The target is a rhodanese domain-containing protein from Coprobacillaceae. The site addressed here spreads across helices, loops and a little strand, mixing hydrophobic side chains with acidic and other polar ones.

Target sequence: MLFGKKDIIKSKEINEAYKEFEEDTSIILLCVDEQVTFDECHPVGAQCFPLRIIEDEAKKMLDKDLKYYVYALRKGTSYTAAKKLVKLGYDAYDLGSSIPFRGPEEGFHKKNRKKRKK

The binder was an antibody Fv, with these starting sequences: VH: EVQLVQSGAEVKKPGESLKISCKGSGYNFAFFKVGWVRQMPGKGLEWMGDILPSTSKTTYSEKFKVQVTISADKSISTAYLQWSSLKASDTAMYYCARLSSGSIGTNNYYMMYWGQGTLVTVSS VL: DIVMTQTPLSLSVTPGQPASISCRSSQSLVDKLGMTALHWYLQKPGQSPQLLIYKASLRQSGVPDRFSGSGSGTDFTLKISRVEAEDVGVYYCSQSLQLPYTFGQGTKVEIK

Co-folded model of the target and the binder:
Amino acid sequence: MLFGKKDIIKSKEINEAYKEFEEDTSIILLCVDEQVTFDECHPVGAQCFPLRIIEDEAKKMLDKDLKYYVYALRKGTSYTAAKKLVKLGYDAYDLGSSIPFRGPEEGFHKKNRKKRKK
Amino acid sequence: EVQLVQSGAEVKKPGESLKISCKGSGYNFAFFKVGWVRQMPGKGLEWMGDILPSTSKTTYSEKFKVQVTISADKSISTAYLQWSSLKASDTAMYYCARLSSGSIGTNNYYMMYWGQGTLVTVSS
Amino acid sequence: DIVMTQTPLSLSVTPGQPASISCRSSQSLVDKLGMTALHWYLQKPGQSPQLLIYKASLRQSGVPDRFSGSGSGTDFTLKISRVEAEDVGVYYCSQSLQLPYTFGQGTKVEIK
Repeated sequence: MLFGKKDIIKSKEINEAYKEFEEDTSIILLCVDEQVTFDECHPVGAQCFPLRIIEDEAKKMLDKDLKYYVYALRKGTSYTAAKKLVKLGYDAYDLGSSIPFRGPEEGFHKKNRKKRKK
Repeated sequence: EVQLVQSGAEVKKPGESLKISCKGSGYNFAFFKVGWVRQMPGKGLEWMGDILPSTSKTTYSEKFKVQVTISADKSISTAYLQWSSLKASDTAMYYCARLSSGSIGTNNYYMMYWGQGTLVTVSS
Repeated sequence: DIVMTQTPLSLSVTPGQPASISCRSSQSLVDKLGMTALHWYLQKPGQSPQLLIYKASLRQSGVPDRFSGSGSGTDFTLKISRVEAEDVGVYYCSQSLQLPYTFGQGTKVEIK
């Protein structure tokens, strides 16, 4: 066969995924950027687990009974991380880029979005 | 805004039980660890332990592991610190704190938001 | 346990003058991601502690820029460029590299 099997990585739009995350404590919102990037600005409730450490640390630190909604600043980083997690046996969804995210944010460079209307 | 509101001051006798509370608001309570910190009169700060309400996973300082029980009820956004039998040496101020956004990869958390404290006085 | 040692334990400062607080850990606080697990808290008289600086050098939201943190490895410094009356209280360094999380003894800052 000239083409390998295509891995299908489940995906969700980040703002719709965030609504689900807020209502379901079995969902982990996973930022796969480096910790420095996460600390600058991230969706409230997100947890940092950099792509760089997924292969070495996932078995020690992640729970296979949970669902992982994966995002990053860049789509490529998010997709690669979700793909690695699925290969390791985790239930993971690719949310793509955090750029279109409009929910609440935390961090030391967060935008002043909390001043806007409720 | 994130707020942690603790139950009121307690005056107890040695041997009595006690459960103090910490109610979180302005954030999704289940997603963030709640830690407990002791401050003995005139002394510094001591981390006692924490809980992640979504999983009920607790972590204790070995110093406090058999002295107290940490729990949470996520349906009412409340964490608890509990003694089965108080001693005079338990007299202290007790703070709850919401820990930082998750750092799963390193388990490194710091205490971002603090409750107002609960003074526990244990005397004969 | 990681021991956190602060110097000085007490500091009396003329208003408008700088202040510097040192914190030393018994081992490196650099984690496996290269981040420093050292934080600074202020407890003002009669109040709860509040976070000032996290990860050695990052200011918490709402903290004035006259506060700065520096250092790496085992030696850390909190600086206040111009001490104001509202800055009085006890300053604690803390490590979150490994359990149990530990605090320094505190540095009491007063205005003279």

Each trial made one edit to the template, meaning the best design so far. All structures and binding outcomes here were computed, not measured. Residues are numbered sequentially along each chain, rather than by an antibody scheme.

At the start, CDR-H3 lay backbone to backbone with the target's Cys48, and heavy-chain Arg98 formed a salt bridge with the target's Glu106. CDR-H1 and CDR-H2 met the target around Phe21 and Thr25, while the light chain reached its Val36, Asp39 and Ile53.

The first trial was heavy-chain Y109T, which the prediction placed below the template. Tyr109, in CDR-H3, had only grazed the target's Gln47, and the threonine variant could not be positioned reliably, so the contacts do not explain the loss. The ring may have helped support its own loop.

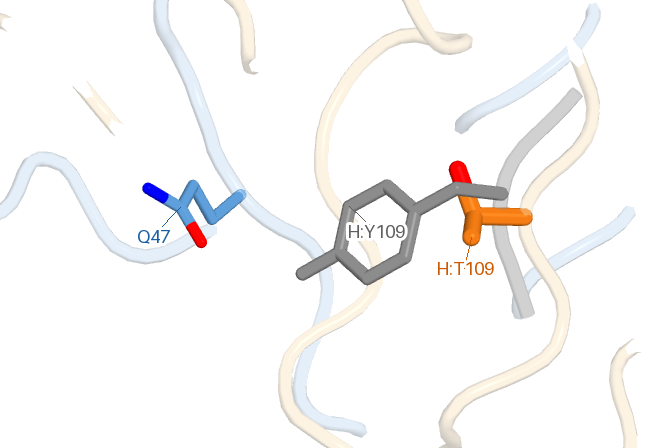
Heavy-chain Y109T beside the target's Gln47, with the old side chain in gray, the new one in orange and the target in blue. Throughout, dashed lines are the polar contacts of just the one model drawn; only those that persist from model to model count as bonds in the text.

Light-chain L33E versus the template gave the predicted advantage to the template. Leu33, in CDR-L1, had rested against the target's Pro50 and Ile53. No dependable structure emerged for the glutamate variant, but a charged group would plausibly be costly to bury against that nonpolar patch.

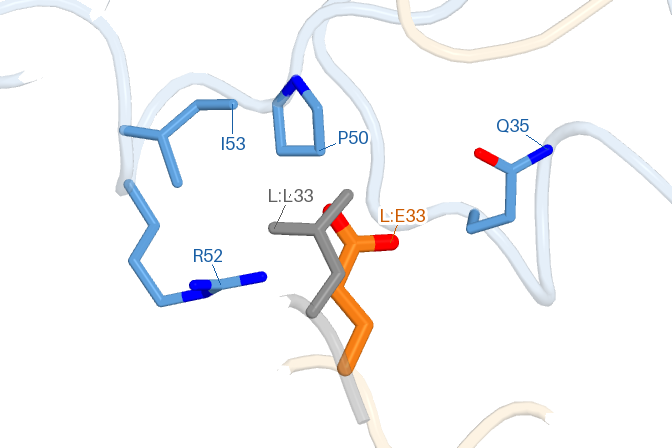
Light-chain L33E with the target's Gln35, Pro50, Arg52 and Ile53.

The light-chain K32F variant seemed, in the model, to bind far more strongly than the template. This CDR-L1 lysine had formed a salt bridge with the target's Glu57, whereas phenylalanine settled against Ile53 and Met61. Elsewhere, heavy-chain Ser103 gained packing with the target's Cys48, and heavy-chain Ser101 lost a hydrogen bond to Glu106. Covering hydrophobic surface was probably worth more than a charge pair competing with water. The edit was carried forward.

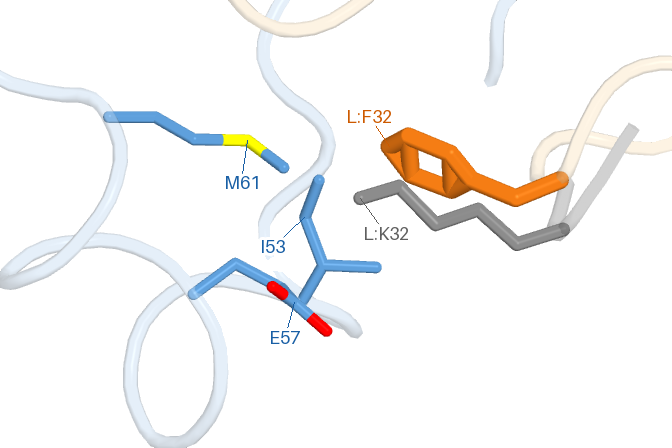
Light-chain K32F with the target's Ile53, Glu57 and Met61.

Next came heavy-chain F31H, which improved predicted binding. In CDR-H1, phenylalanine had touched the target's Phe21, Glu22 and Gly45. Histidine stayed against Phe21 and added a hydrogen bond to its backbone, suggesting that this spot suited a ring with a polar edge. The edit joined the template.

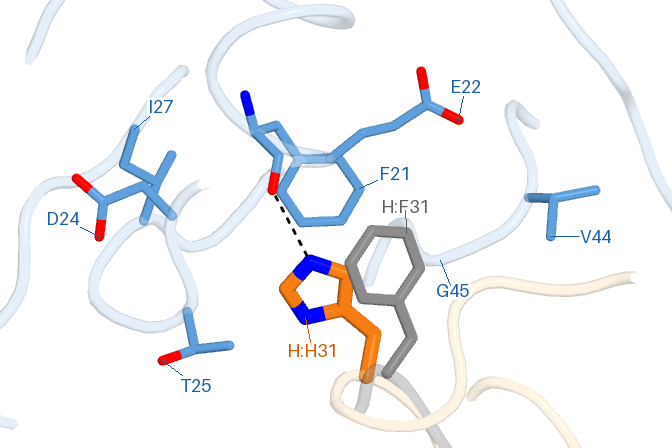
Heavy-chain F31H among target residues including Phe21, Glu22, Val44 and Gly45.

Against the updated template, heavy-chain I104L lost heavily on predicted affinity. Ile104, in CDR-H3, had nestled among the target's Gln47, Phe49, Met61 and Leu62. Leucine preserved the backbone hydrogen bond with Cys48 and most of the packing, but no longer reached Met61. Since these side chains differ only in where they branch, the pocket appeared to select for shape as well as hydrophobicity.

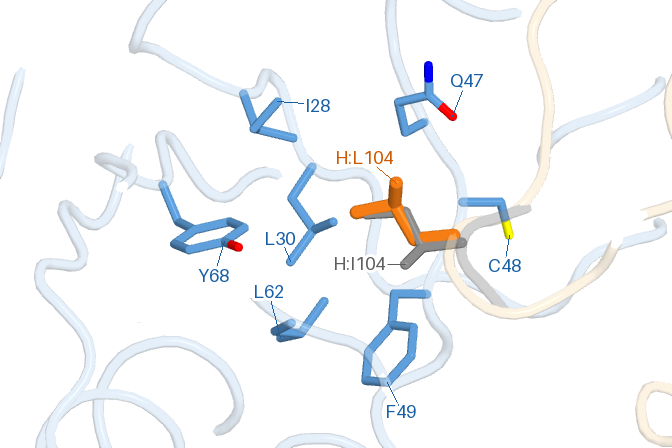
Heavy-chain I104L among target residues including Gln47, Cys48, Phe49 and Leu62.

Modelled binding strength for light-chain M35I was far lower than for the template. The CDR-L1 methionine had lain across the target's Gln35 and Val36, and isoleucine retained only Gln35. A shorter side chain that branches near the backbone probably lacked the reach and flexibility to span both.

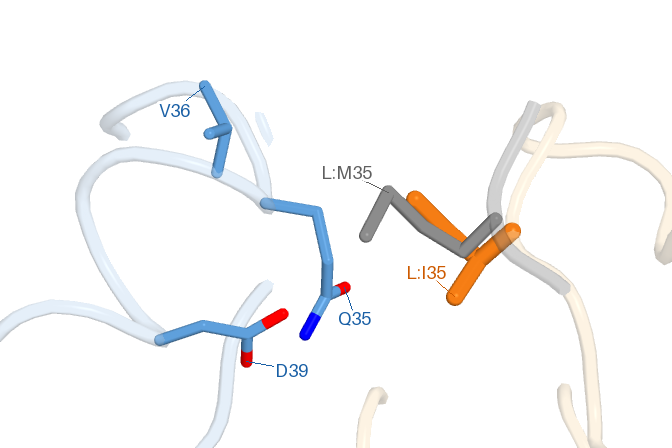
Light-chain M35I with the target's Gln35, Val36 and Asp39.

The calculation put heavy-chain S103Y below the template. Ser103, in CDR-H3, had hydrogen-bonded to the target's Gln35 and sat against Cys48. Tyrosine spread over Gln35, Phe38, Asp39 and Cys48 and hydrogen-bonded to Asp39 instead, while light-chain Leu33 also came to touch the target's Gln35. The broader contact may not have repaid the lost Gln35 bond or the cost of fitting a large ring.

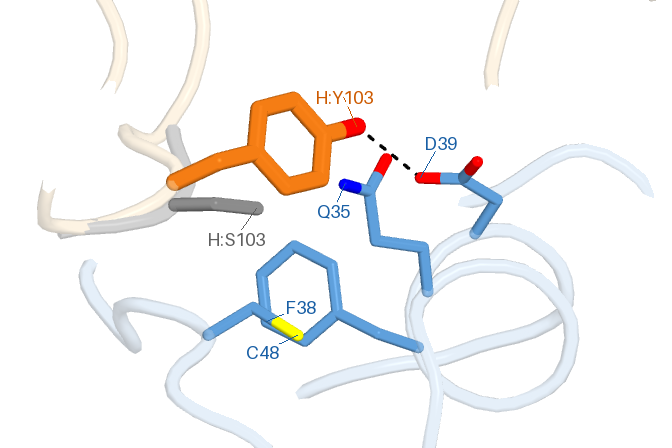
Heavy-chain S103Y with the target's Gln35, Phe38, Asp39 and Cys48.

Between light-chain L58R and the template, predicted binding favored the template. Leu58, in CDR-L2, had leaned on the target's Phe108. Arginine kept that contact and added a salt bridge to Asp39, and heavy-chain Met112 gained contact with the target's Glu106. These gains leave the result unexplained, although light-chain Lys55 had paired with Asp39 from the start, so another positive charge may have offered little.

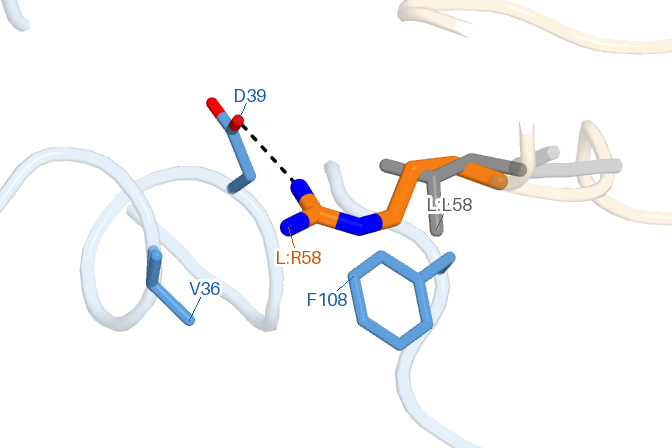
Light-chain L58R with the target's Val36, Asp39 and Phe108.

The heavy-chain S56N variant appeared in the prediction to bind about as strongly as the template. Neither residue made lasting contact with the target from this CDR-H2 position, which fits a neutral result. The template kept its serine.

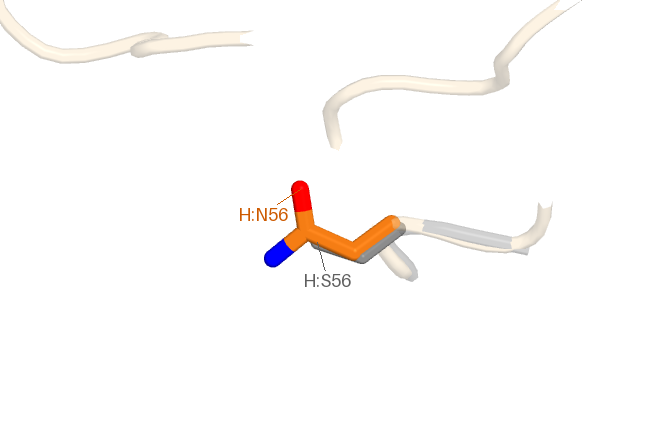
Heavy-chain S56N, with no target residue near enough to be drawn.

Then came heavy-chain I104F, which sharply worsened computed binding. The backbone hydrogen bond with the target's Cys48 survived, as did packing against Gln47 and Leu62, but the ring picked up Ile28 while losing Phe49 and Met61. Leucine had also lost Met61, so both replacements pointed to a close fit between isoleucine and this pocket.

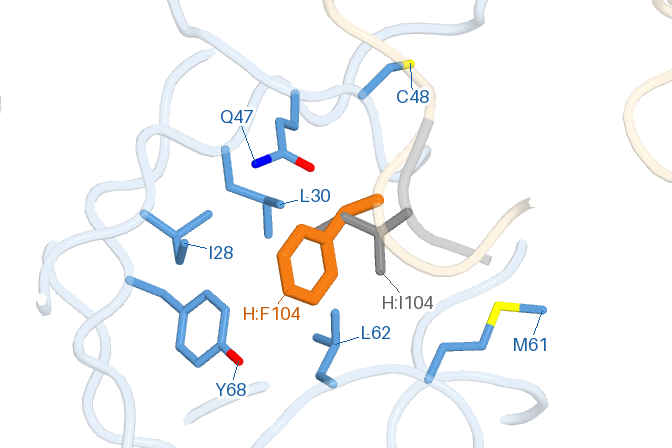
Heavy-chain I104F among target residues including Ile28, Gln47, Cys48, Met61 and Leu62.

Set against the template, heavy-chain S103N lost on predicted affinity. Asparagine kept serine's hydrogen bond to the target's Gln35 and its packing with Cys48, and added a bond to the Cys48 backbone. Next door, however, heavy-chain Ile104 lost contact with the target's Phe49. Even a modest increase in size may have disturbed how the loop sat.

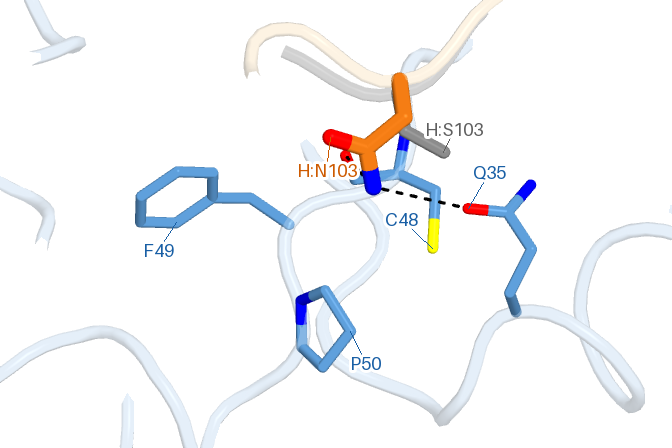
Heavy-chain S103N with the target's Gln35, Cys48, Phe49 and Pro50.

Expected binding strength for heavy-chain G105R fell far below the template's. This CDR-H3 glycine had just brushed the target's Met61, whereas arginine lay against it and hydrogen-bonded to the Lys60 backbone. The effects spread widely: heavy-chain His31 traded its bond to the target's Phe21 for bonds to Thr25 and Gln47, and heavy-chain Ser103 also bonded to Gln47. Heavy-chain Phe32 and Ser54 lost their packing with the target's Val44 and Thr25, respectively. Making room for a long side chain where there had been none probably shifted the binder.

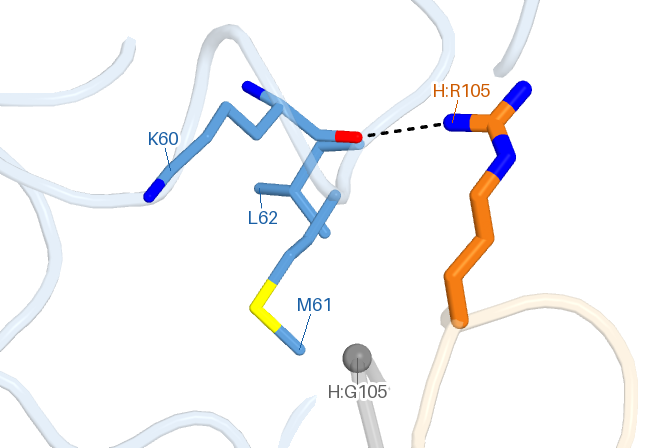
Heavy-chain G105R with the target's Lys60, Met61 and Leu62.

Modelling placed heavy-chain S54R above the template. The CDR-H2 serine had touched only the target's Thr25. Arginine lay along Phe21 and Thr25 and hydrogen-bonded to the backbones of Phe21, Asp24 and Ile27, a likely benefit of a long side chain tipped with donors for carbonyl oxygens. CDR-H1 adjusted too. Heavy-chain Asn28 and His31 lost their bonds to the target's Glu22 and Phe21 backbones and both gained contact with Val44, while His31 took over the contact with the target's Gly45 from heavy-chain Phe32. The edit was carried forward.

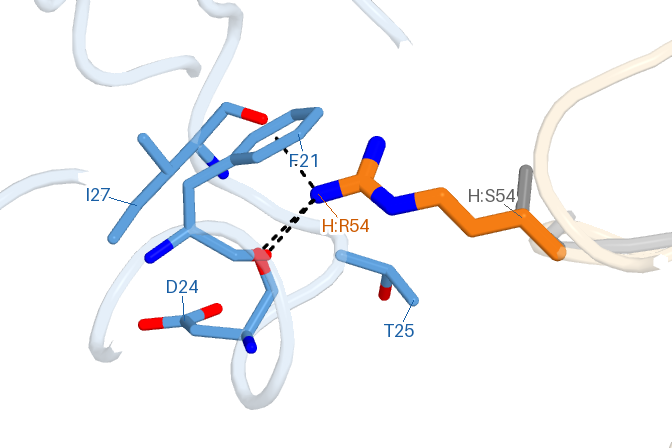
Heavy-chain S54R with the target's Phe21, Asp24, Thr25 and Ile27, the old binder overlaid on the new pose.

Heavy-chain S103W versus this new template gave the template a large predicted advantage. Tryptophan touched the target's Gln35 and Cys48 but lacked serine's hydrogen bond to Gln35. Every replacement tried here was larger than serine and fared worse, and the bulkiest suffered a large loss, which suggests limited room.

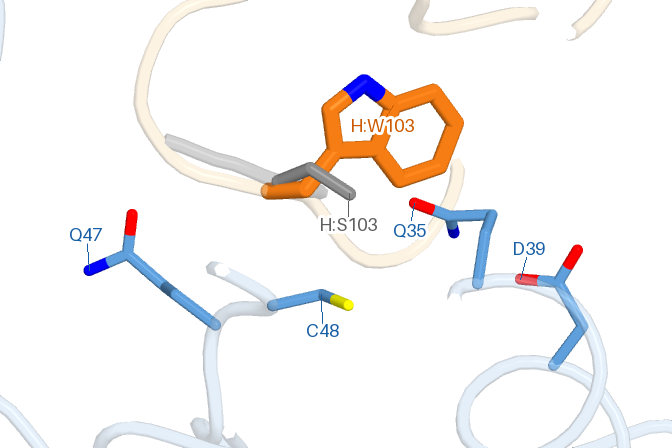
Heavy-chain S103W with the target's Gln35, Asp39, Gln47 and Cys48.

The heavy-chain F32N variant seemed, by prediction, to bind far less strongly than the template. The CDR-H1 ring had pressed against the target's Val44 and Glu106, while asparagine merely skimmed Val44 and Gly45. Heavy-chain Asn28 and His31 also lost Val44, and heavy-chain Arg54 swapped its bond to the target's Phe21 backbone for one to Thr25. Light-chain Lys55 and Leu58 gained packing with the target's Asp39 and Phe108, apparently too little to compensate. The ring had probably anchored its loop over Val44, and it stayed.

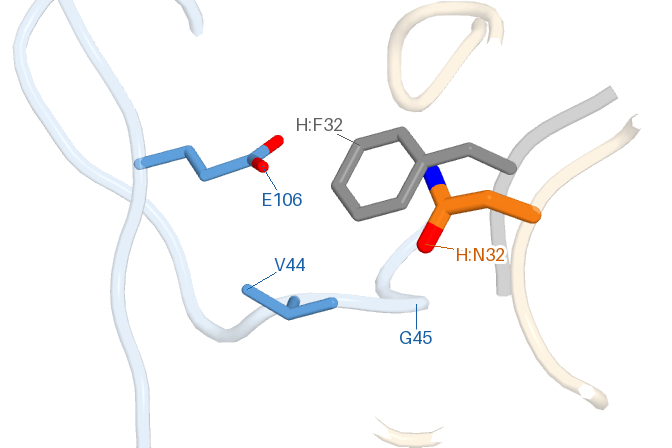
Heavy-chain F32N with the target's Val44, Gly45 and Glu106.

The best design of the series combined light-chain K32F with heavy-chain F31H and S54R. It was predicted to bind far better than the start, and its interface was modelled with confidence.

Final sequences: VH: EVQLVQSGAEVKKPGESLKISCKGSGYNFAHFKVGWVRQMPGKGLEWMGDILPRTSKTTYSEKFKVQVTISADKSISTAYLQWSSLKASDTAMYYCARLSSGSIGTNNYYMMYWGQGTLVTVSS VL: DIVMTQTPLSLSVTPGQPASISCRSSQSLVDFLGMTALHWYLQKPGQSPQLLIYKASLRQSGVPDRFSGSGSGTDFTLKISRVEAEDVGVYYCSQSLQLPYTFGQGTKVEIK

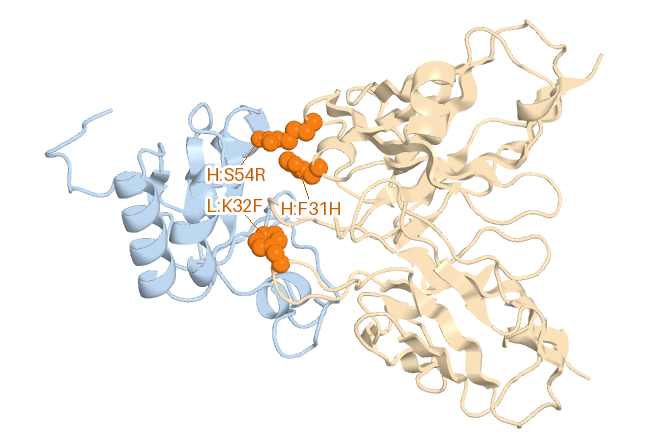
The final complex, with the target in pale blue, the binder in pale orange and the side chains that differ from the start as orange spheres.

For this target, the predictions favored a closely fitted CDR-H3, with heavy-chain Gly102 and Ile104 pairing backbones with the target's Cys48. That loop did best with a small hydrogen-bonding serine at 103, isoleucine at 104, glycine at 105 and tyrosine at 109. Heavy-chain Arg98 and Ser101 and light-chain Lys55 supplied polar links to the target's Glu106, His42 and Asp39, respectively, though no edit tested them.

Around that core, the predictions favored hydrophobic light-chain residues: phenylalanine at 32 over the target's Ile53 and Met61, leucine at 33 against Pro50 and Ile53, and flexible methionine at 35 across Gln35 and Val36. On the heavy chain, they favored a polar ring at 31, an aromatic ring at 32 over the target's Val44, and a long hydrogen-bond donor at 54 to reach the target's backbone between Phe21 and Ile27. They argued against adding bulk at heavy-chain 103 or 105, reshaping 104, shrinking heavy-chain 32, and introducing glutamate at light-chain 33 or arginine at light-chain 58. Extra contacts alone were a poor guide, as several variants gained them and were still predicted to bind less well.